A lysine that follows directly on a proline marked the loop at the heart of this site on an adhesin from Enterobacterales, the target of a 93-residue helical minibinder.

Target sequence: MTTNNGLVYKSNPKHTPGQIGYHHNAGTEPKNSIELFGNSVASGKKRYALDSNGNVHQFTNTNDGTWHWSGSTGDKSAALSKSDVPSDVKKKLGLPGKWR

Starting binder sequence: SREERKRKLLIDELSSLVEQLKKVKNPDKEQVITSVSFTYYGYDVDTSALRRLLGKEVRPGDDAIAVLVKRMKKLKTAKEFIELIKEIVKALQ

Here is the predicted structure of the unmutated complex.
Amino acid sequence: MTTNNGLVYKSNPKHTPGQIGYHHNAGTEPKNSIELFGNSVASGKKRYALDSNGNVHQFTNTNDGTWHWSGSTGDKSAALSKSDVPSDVKKKLGLPGKWR
Amino acid sequence: SREERKRKLLIDELSSLVEQLKKVKNPDKEQVITSVSFTYYGYDVDTSALRRLLGKEVRPGDDAIAVLVKRMKKLKTAKEFIELIKEIVKALQ
């Protein structure tokens, strides 16, 4: 699916209940993931978006140029910790450098 | 040890996928391939073990995960997916 930022988006089944590969500890893709992705900022092969609750969401590029949600700081999974968010991303999103 | 934690998460999630595949006769092939490849990319796990597993299928400069996807696209049965995913788990350990 091509999003409003011109990039192609496709979900990872591990984040969707009922799909093959689903893992309850992997985190659940938010219902507004495509909106978040559309407003995301780039850092290398990752993109990041800040949600209205102050959580950062990560998206990852793949071999065919398709992007997927790969975790958030608001998720109990270890997929994305606050320390994993790059400094350049914190600056672009308006977050303090010591943000935890 | 952040890299070690991500490697362990990848191992755990691939092992869980193996257990799910044991319960399904005709798995959704696209979901299996996507779950494996996107998770590998998402954790940024070093691909050296995967390159050794795939051997000559991976040429210098290739994206090893992309090569893995091409190999998985040739598989047809849950058993074939289980066998390959188990080999990946073993190589990561």

Nothing was measured in a lab: every structure and every outcome here was computed.

At the start, the binder's second helix made most of the contacts. Its Phe38 nestled among target Lys10, Ser11, Asn12, Thr62, Thr66 and His68, while its Thr34 and Thr39 met the target's proline and lysine, Pro13 and Lys14. The first helix reached target Lys14, Gly21, Tyr22 and His23, and binder Arg2 and Asp44 formed salt bridges with target Asp84 and Lys46, respectively. Each mutation below was made in the working design, meaning the best one so far, and compared with it.

## Design 1: V45I

Swapping in V45I gave a weaker predicted binder. Neither valine nor isoleucine at this binder loop position kept steady contact with the target, but neighbouring Asp44 lost its salt bridge to target Lys46. The extra bulk may have shifted the loop.

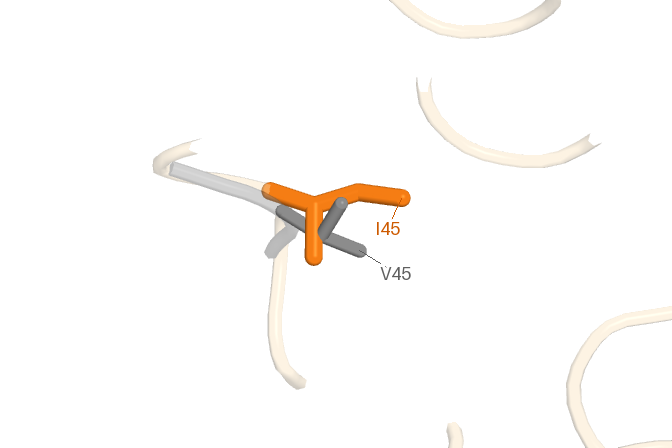
V45I, with the old side chain gray and the new one orange; target residues, blue in the close-ups, are too distant to appear here. Only one of the repeated predictions is pictured each time, with dashes for its possible hydrogen bonds; a bond that most other predictions lack is treated as absent in the text.

## Design 2: D44N

With D44N, the binder's modelled hold on the target loosened. Asparagine resembles aspartate but lacks its charge, and this loop residue went from pairing with target Lys46 to having no lasting contact. Other losses included the backbone hydrogen bond from binder Phe38 to target His68. The negative charge probably helped seat the binder.

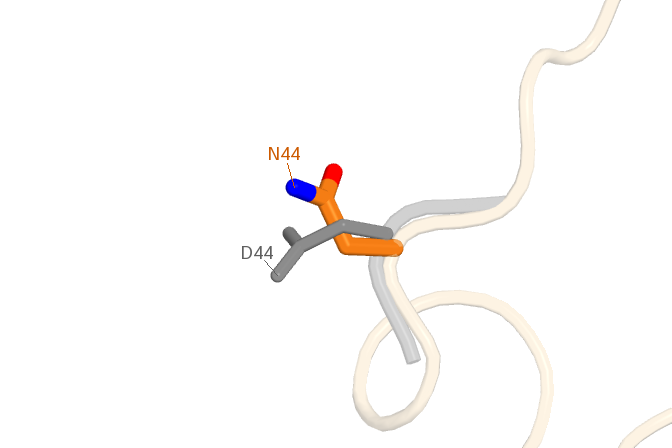
D44N, with the old binder laid onto the new pose and no target residue near enough to draw.

## Design 3: Q20R

Q20R was tried, and binding dropped sharply, per the model. Gln20, on the binder's first helix, had hydrogen-bonded to the backbone of target Gly21 and Tyr22. With arginine, the binder could not be placed reliably, so any explanation is tentative, but a longer, charged side chain may fit that backbone poorly.

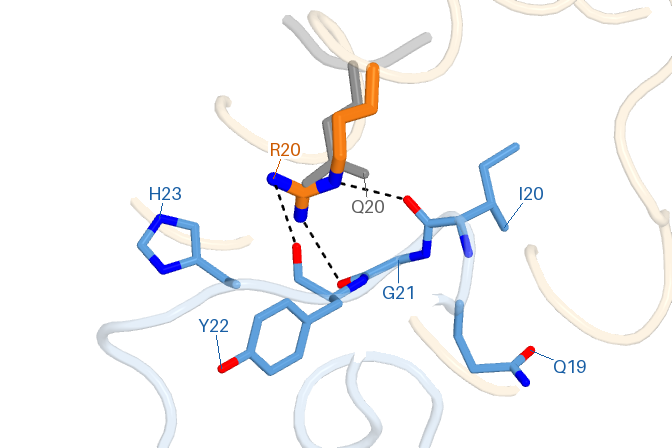
Q20R beside target Gln19, Ile20, Gly21, Tyr22 and His23.

## Design 4: T34I

What happened to predicted binding with T34I was that it went far down. Thr34, on the binder's second helix, had rested against target Pro13, and the variant had no trustworthy pose. Isoleucine is larger than threonine, and there may have been too little room beside the proline ring.

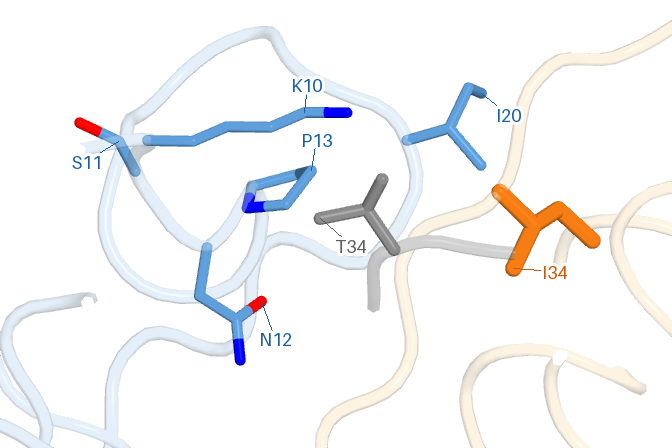
T34I laid onto the earlier pose, near target Lys10, Asn12 and Pro13.

## Design 5: Y43F

Putting in Y43F left the binder weaker in the prediction. Tyr43, at the end of its second helix, had only grazed target Lys14 and Ala79, yet removing the hydroxyl made the binder's placement uncertain. Such faint contacts did not explain the loss.

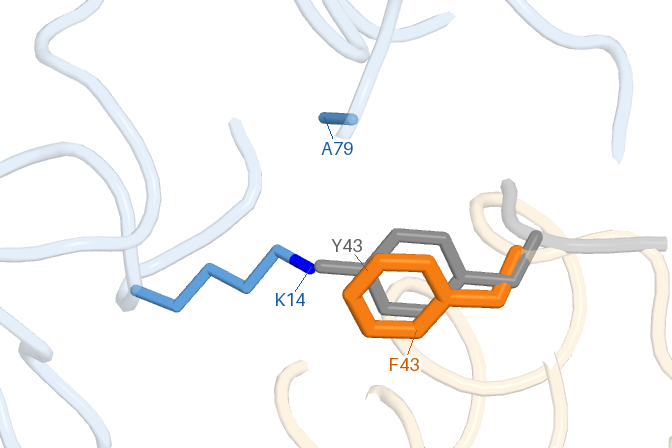
Y43F laid onto the earlier pose, with target Lys14 and Ala79.

## Design 6: Y41Q

With Y41Q, the predicted grip slackened. Tyr41, on the binder's second helix, had lain against target Thr62 and Asn63 and hydrogen-bonded to the Asn63 backbone. Glutamine still touched both but bonded to the backbone of target Asn61 instead, and binder Arg2 lost its salt bridge. A flexible amide may be a poor substitute for a broad, rigid ring on this surface.

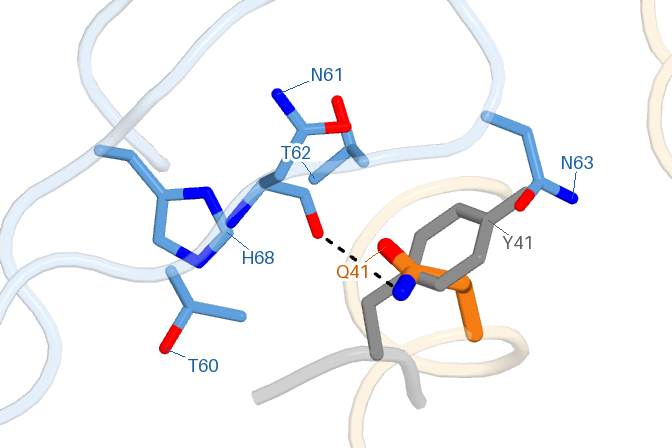
Y41Q with target Asn61, Thr62 and Asn63.

## Design 7: E13D

When E13D was tried, computed binding rose. Glu13, on the binder's first helix, had formed a salt bridge with target Lys14 and touched target His23. Aspartate kept the bridge, packed against Lys14 and hydrogen-bonded to His23, while binder Ser16 and Ser35 gained contact with target His23 and Pro13, respectively. Carrying the same charge on a shorter side chain probably let the helix settle closer. E13D entered the working design.

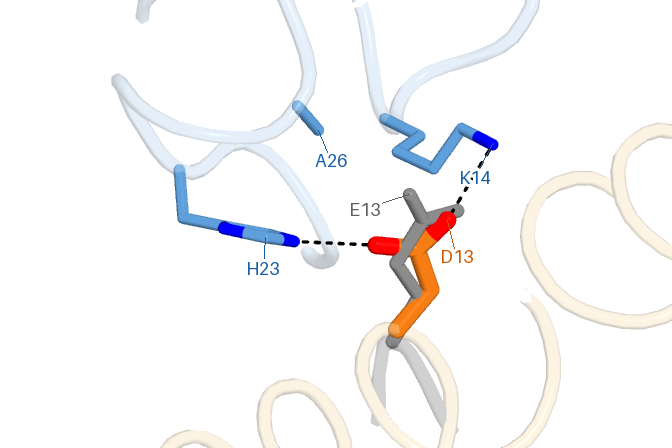
E13D with target Lys14, His23 and Ala26.

## Design 8: S35A

The effect of S35A was that predicted binding went up. Ser35, on the binder's second helix, had leaned on target Pro13, whereas alanine only brushed the target loop, and binder Gln31 lost its contacts with target Gln19 and Ile20. The contacts did not account for the gain, though alanine's strong preference for helices might. The working design now carried E13D and S35A.

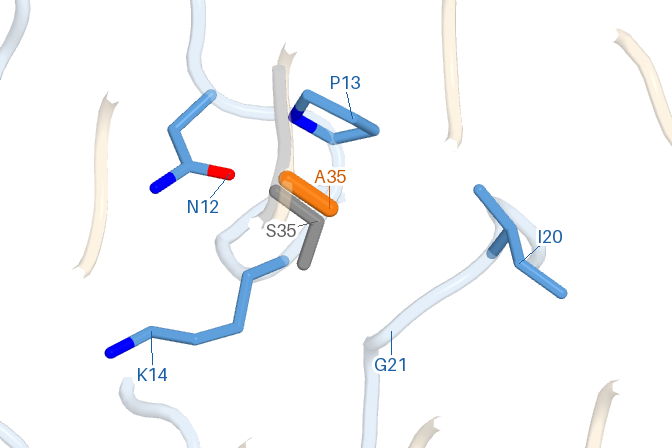
S35A facing target Asn12, Pro13 and Ile20.

## Design 9: T39S

Swapping in T39S produced a much weaker predicted binder. Thr39, on the second helix, had hydrogen-bonded to target Asn12 and packed against target Lys14. Serine kept both contacts and added a hydrogen bond to Lys14, so the contacts offered no clear cause. Threonine's methyl group may have filled a small space or held the hydroxyl in position.

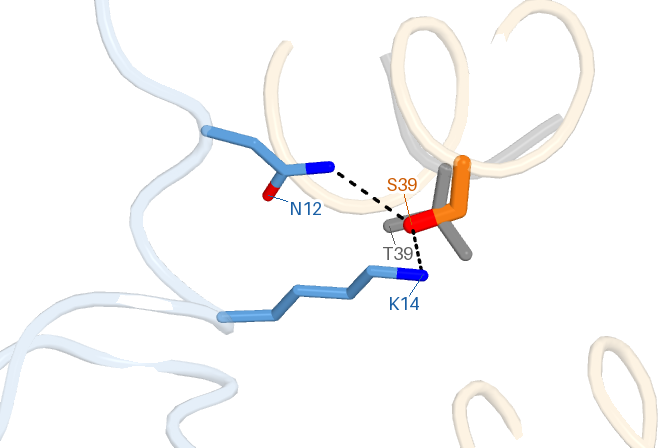
T39S with target Asn12 and Lys14.

## Design 10: D44T

With D44T, the modelled hold loosened greatly. The binder loop still reached target Lys46, but through a hydrogen bond in place of a salt bridge, and contacts regained by binder Gln31 and Ala35 did not compensate. As with asparagine, a neutral polar group seemed unable to stand in for the charge.

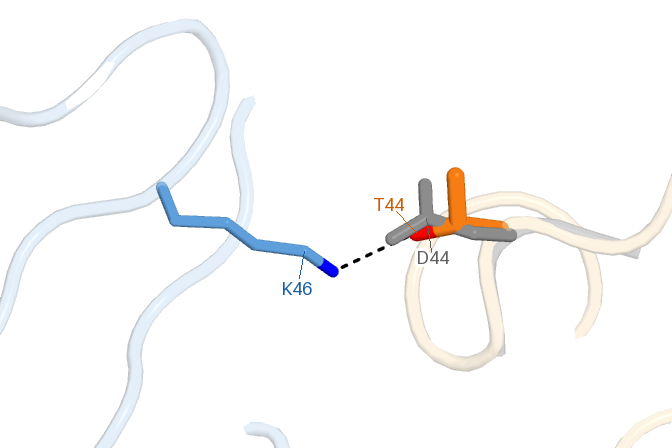
D44T opposite target Lys46.

## Design 11: Y40F

Y40F was tried, and binding fell steeply in the model. Neither ring at this second-helix position had a stable target contact. Elsewhere, binder Tyr41 lost its hydrogen bond to target Asn63, binder Ala66 parted from that same residue, and binder Asp44 lost its salt bridge. The hydroxyl may have supported the binder's own shape behind the interface.

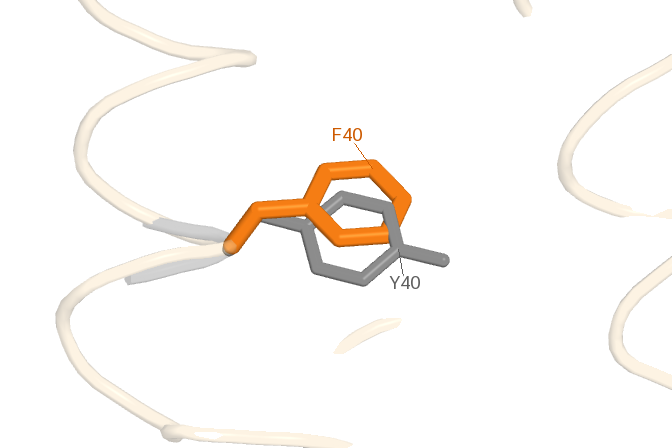
Y40F, with no target residue close enough to show.

## Design 12: D13W

What D13W did to predicted binding was to lower it. On the binder's first helix, tryptophan lay against target Lys14 and Gly21 and hydrogen-bonded to the Gly21 backbone. It gave up aspartate's salt bridge to Lys14 and hydrogen bond to target His23, and the bridge from binder Asp44 also went. A small acid apparently suited this lysine and histidine better than a large ring did.

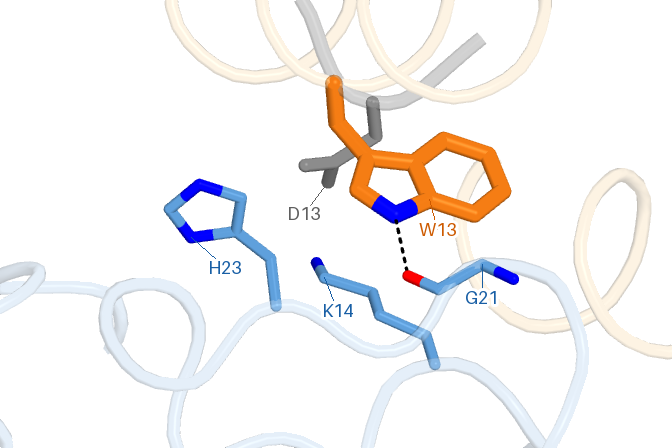
D13W with target Lys14, Gly21 and His23.

## Design 13: D44N

Swapped in again, now alongside E13D and S35A, D44N made a far weaker predicted binder. Where the loop aspartate had paired with target Lys46, the asparagine variant gave no dependable arrangement of the complex. The mutations carried forward did not seem to have reduced the need for this charge.

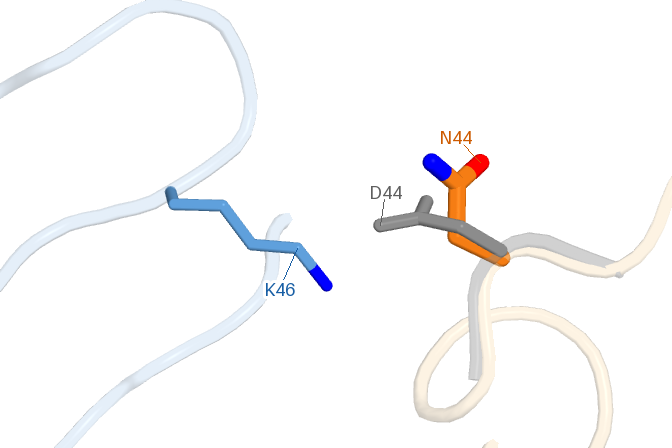
D44N laid onto the earlier pose, next to target Lys46.

## Design 14: L17K

With L17K, the computed hold became much looser. In the working design, Leu17 on the first helix rested on target Ile20, a pairing of two hydrophobic side chains. The lysine variant could not be positioned with confidence, plausibly because a charge is costly to bury in such a contact.

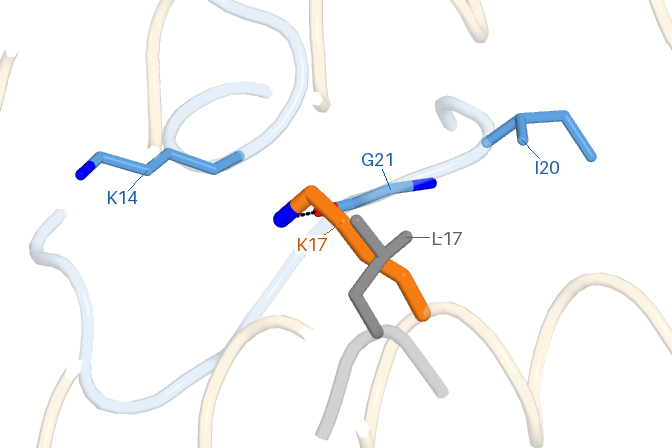
L17K near target Lys14, Ile20 and Gly21.

## Design 15: T39M

On trying T39M, the model showed a large drop in binding. Methionine has no hydroxyl to reproduce the bond from binder Thr39 to target Asn12, and no reliable pose emerged. Taken with the serine result, this suggested that the spot beside target Lys14 needed both threonine's hydroxyl and its compact, branched shape.

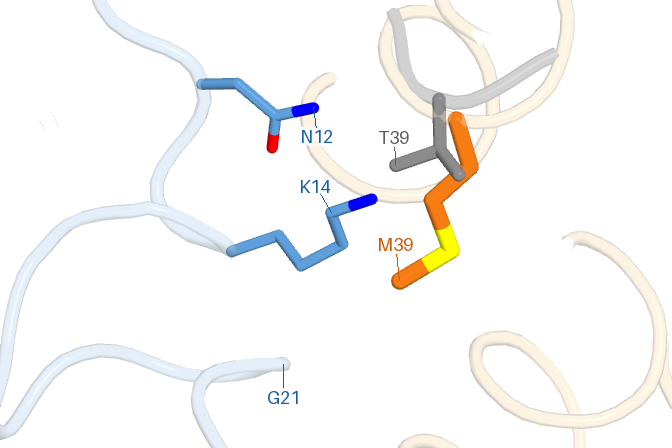
T39M laid onto the earlier pose, with target Asn12, Lys14 and Gly21.

## Design 16: T34A

What happened with T34A was that predicted binding went up. In the working design, Thr34 on the second helix had touched target Lys10 and Pro13 and hydrogen-bonded to Lys10. Alanine kept only the proline contact, so new contacts were not the explanation. Since bulkier isoleucine had fared badly, a small, helix-favoring residue probably sat more comfortably against Pro13. T34A joined the working design.

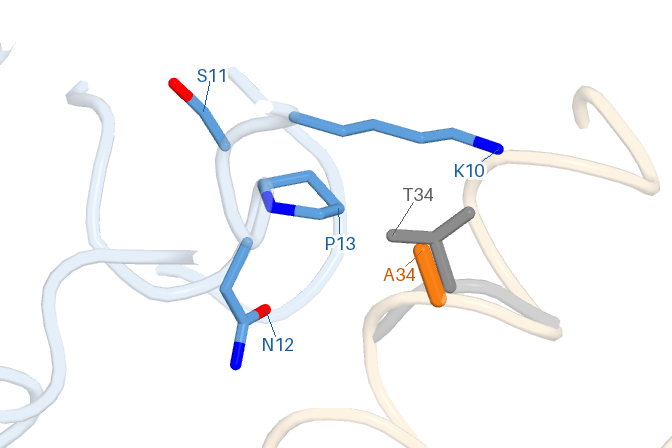
T34A beside target Lys10, Ser11, Asn12 and Pro13.

## Design 17: Q20L

Swapping in Q20L left a binder predicted to be much weaker. Leucine on the first helix still touched target Gly21 but could not make glutamine's hydrogen bonds to the backbone of target Gly21 and Tyr22. Binder Leu17 and Asp44 also lost their contacts. Along with Q20R, this pointed to a need for a polar side chain with glutamine's reach.

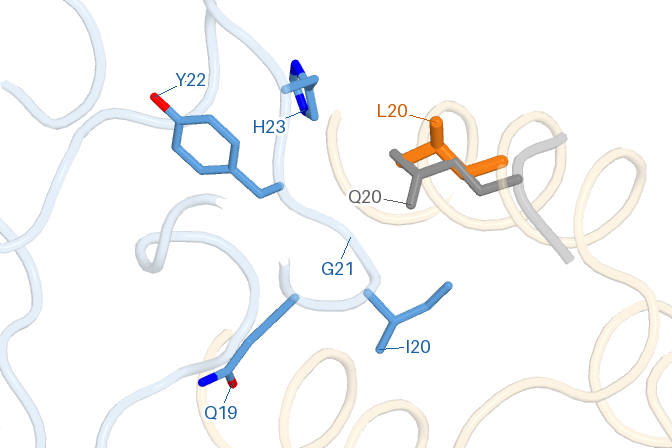
Q20L along the target loop from Gln19 to His23.

## Design 18: D44F

With D44F, the expected hold on the target weakened greatly. Phenylalanine put a bulky, uncharged ring where the binder loop had formed its salt bridge with target Lys46, and the pose became doubtful. Like the other substitutions here, it removed the negative charge, the likeliest common cause.

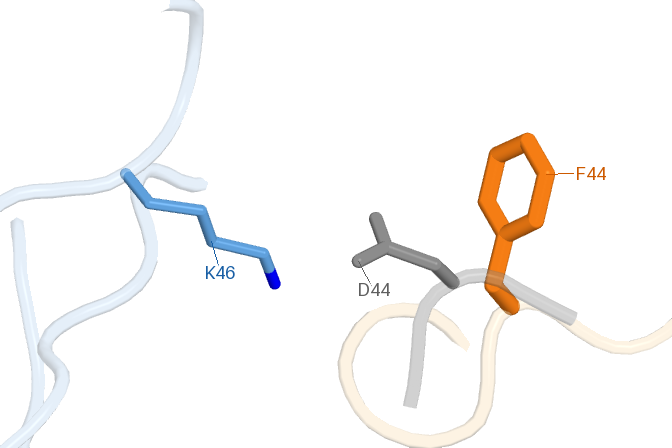
D44F with target Lys46.

## Design 19: R5K

R5K was tried, and binding held about steady, per the model. Arg5, on the binder's first helix, had only skimmed target Asp84, and lysine kept the charge without making a steady contact. Target Lys46 lost its bridge to binder Asp44 but gained a hydrogen bond to the backbone of binder Tyr41, which may have offset the loss. The working design kept Arg5.

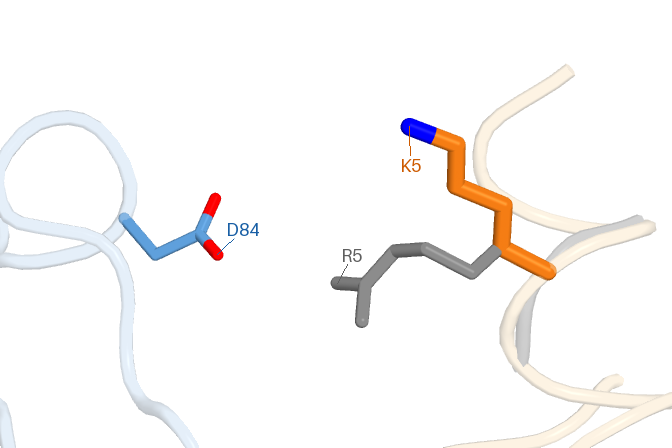
R5K near target Asp84.

## The final design and what the target favored

The best design combined E13D, S35A and T34A, each of which made a side chain smaller. It was predicted to bind far better than the starting binder, and its interface was modelled with confidence.

Final binder sequence: SREERKRKLLIDDLSSLVEQLKKVKNPDKEQVIAAVSFTYYGYDVDTSALRRLLGKEVRPGDDAIAVLVKRMKKLKTAKEFIELIKEIVKALQ

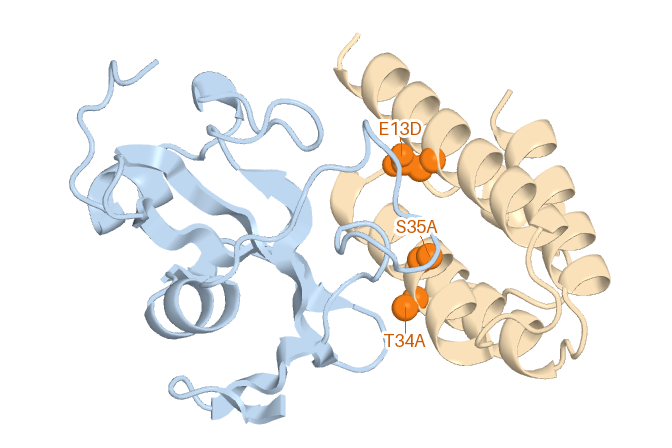
The final complex, with the target pale blue, the binder pale orange, and the E13D, T34A and S35A side chains as orange spheres.

On the binder's first helix, the predictions favored a short acid at position 13 for target Lys14 and His23, hydrophobic Leu17 against target Ile20, and the amide of Gln20 for the backbone of target Gly21 and Tyr22. On the second helix, they favored alanines at 34 and 35 near target Pro13, Thr39 between target Asn12 and Lys14, and the ring of Tyr41 over target Thr62 and Asn63. Binder Phe38 remained central to the packing, although it was never mutated. In the following loop, the predictions consistently preferred negatively charged Asp44 opposite target Lys46.

The predictions disfavored neutral replacements for either binder acid, added bulk at 34 or 45, a positive charge at 17, and every substitution tried for Gln20 or Thr39. They also favored keeping the hydroxyls of binder Tyr43, which hydrogen-bonded to target Lys14 in the final design, and Tyr40, which seemed to matter without any steady contact with the target.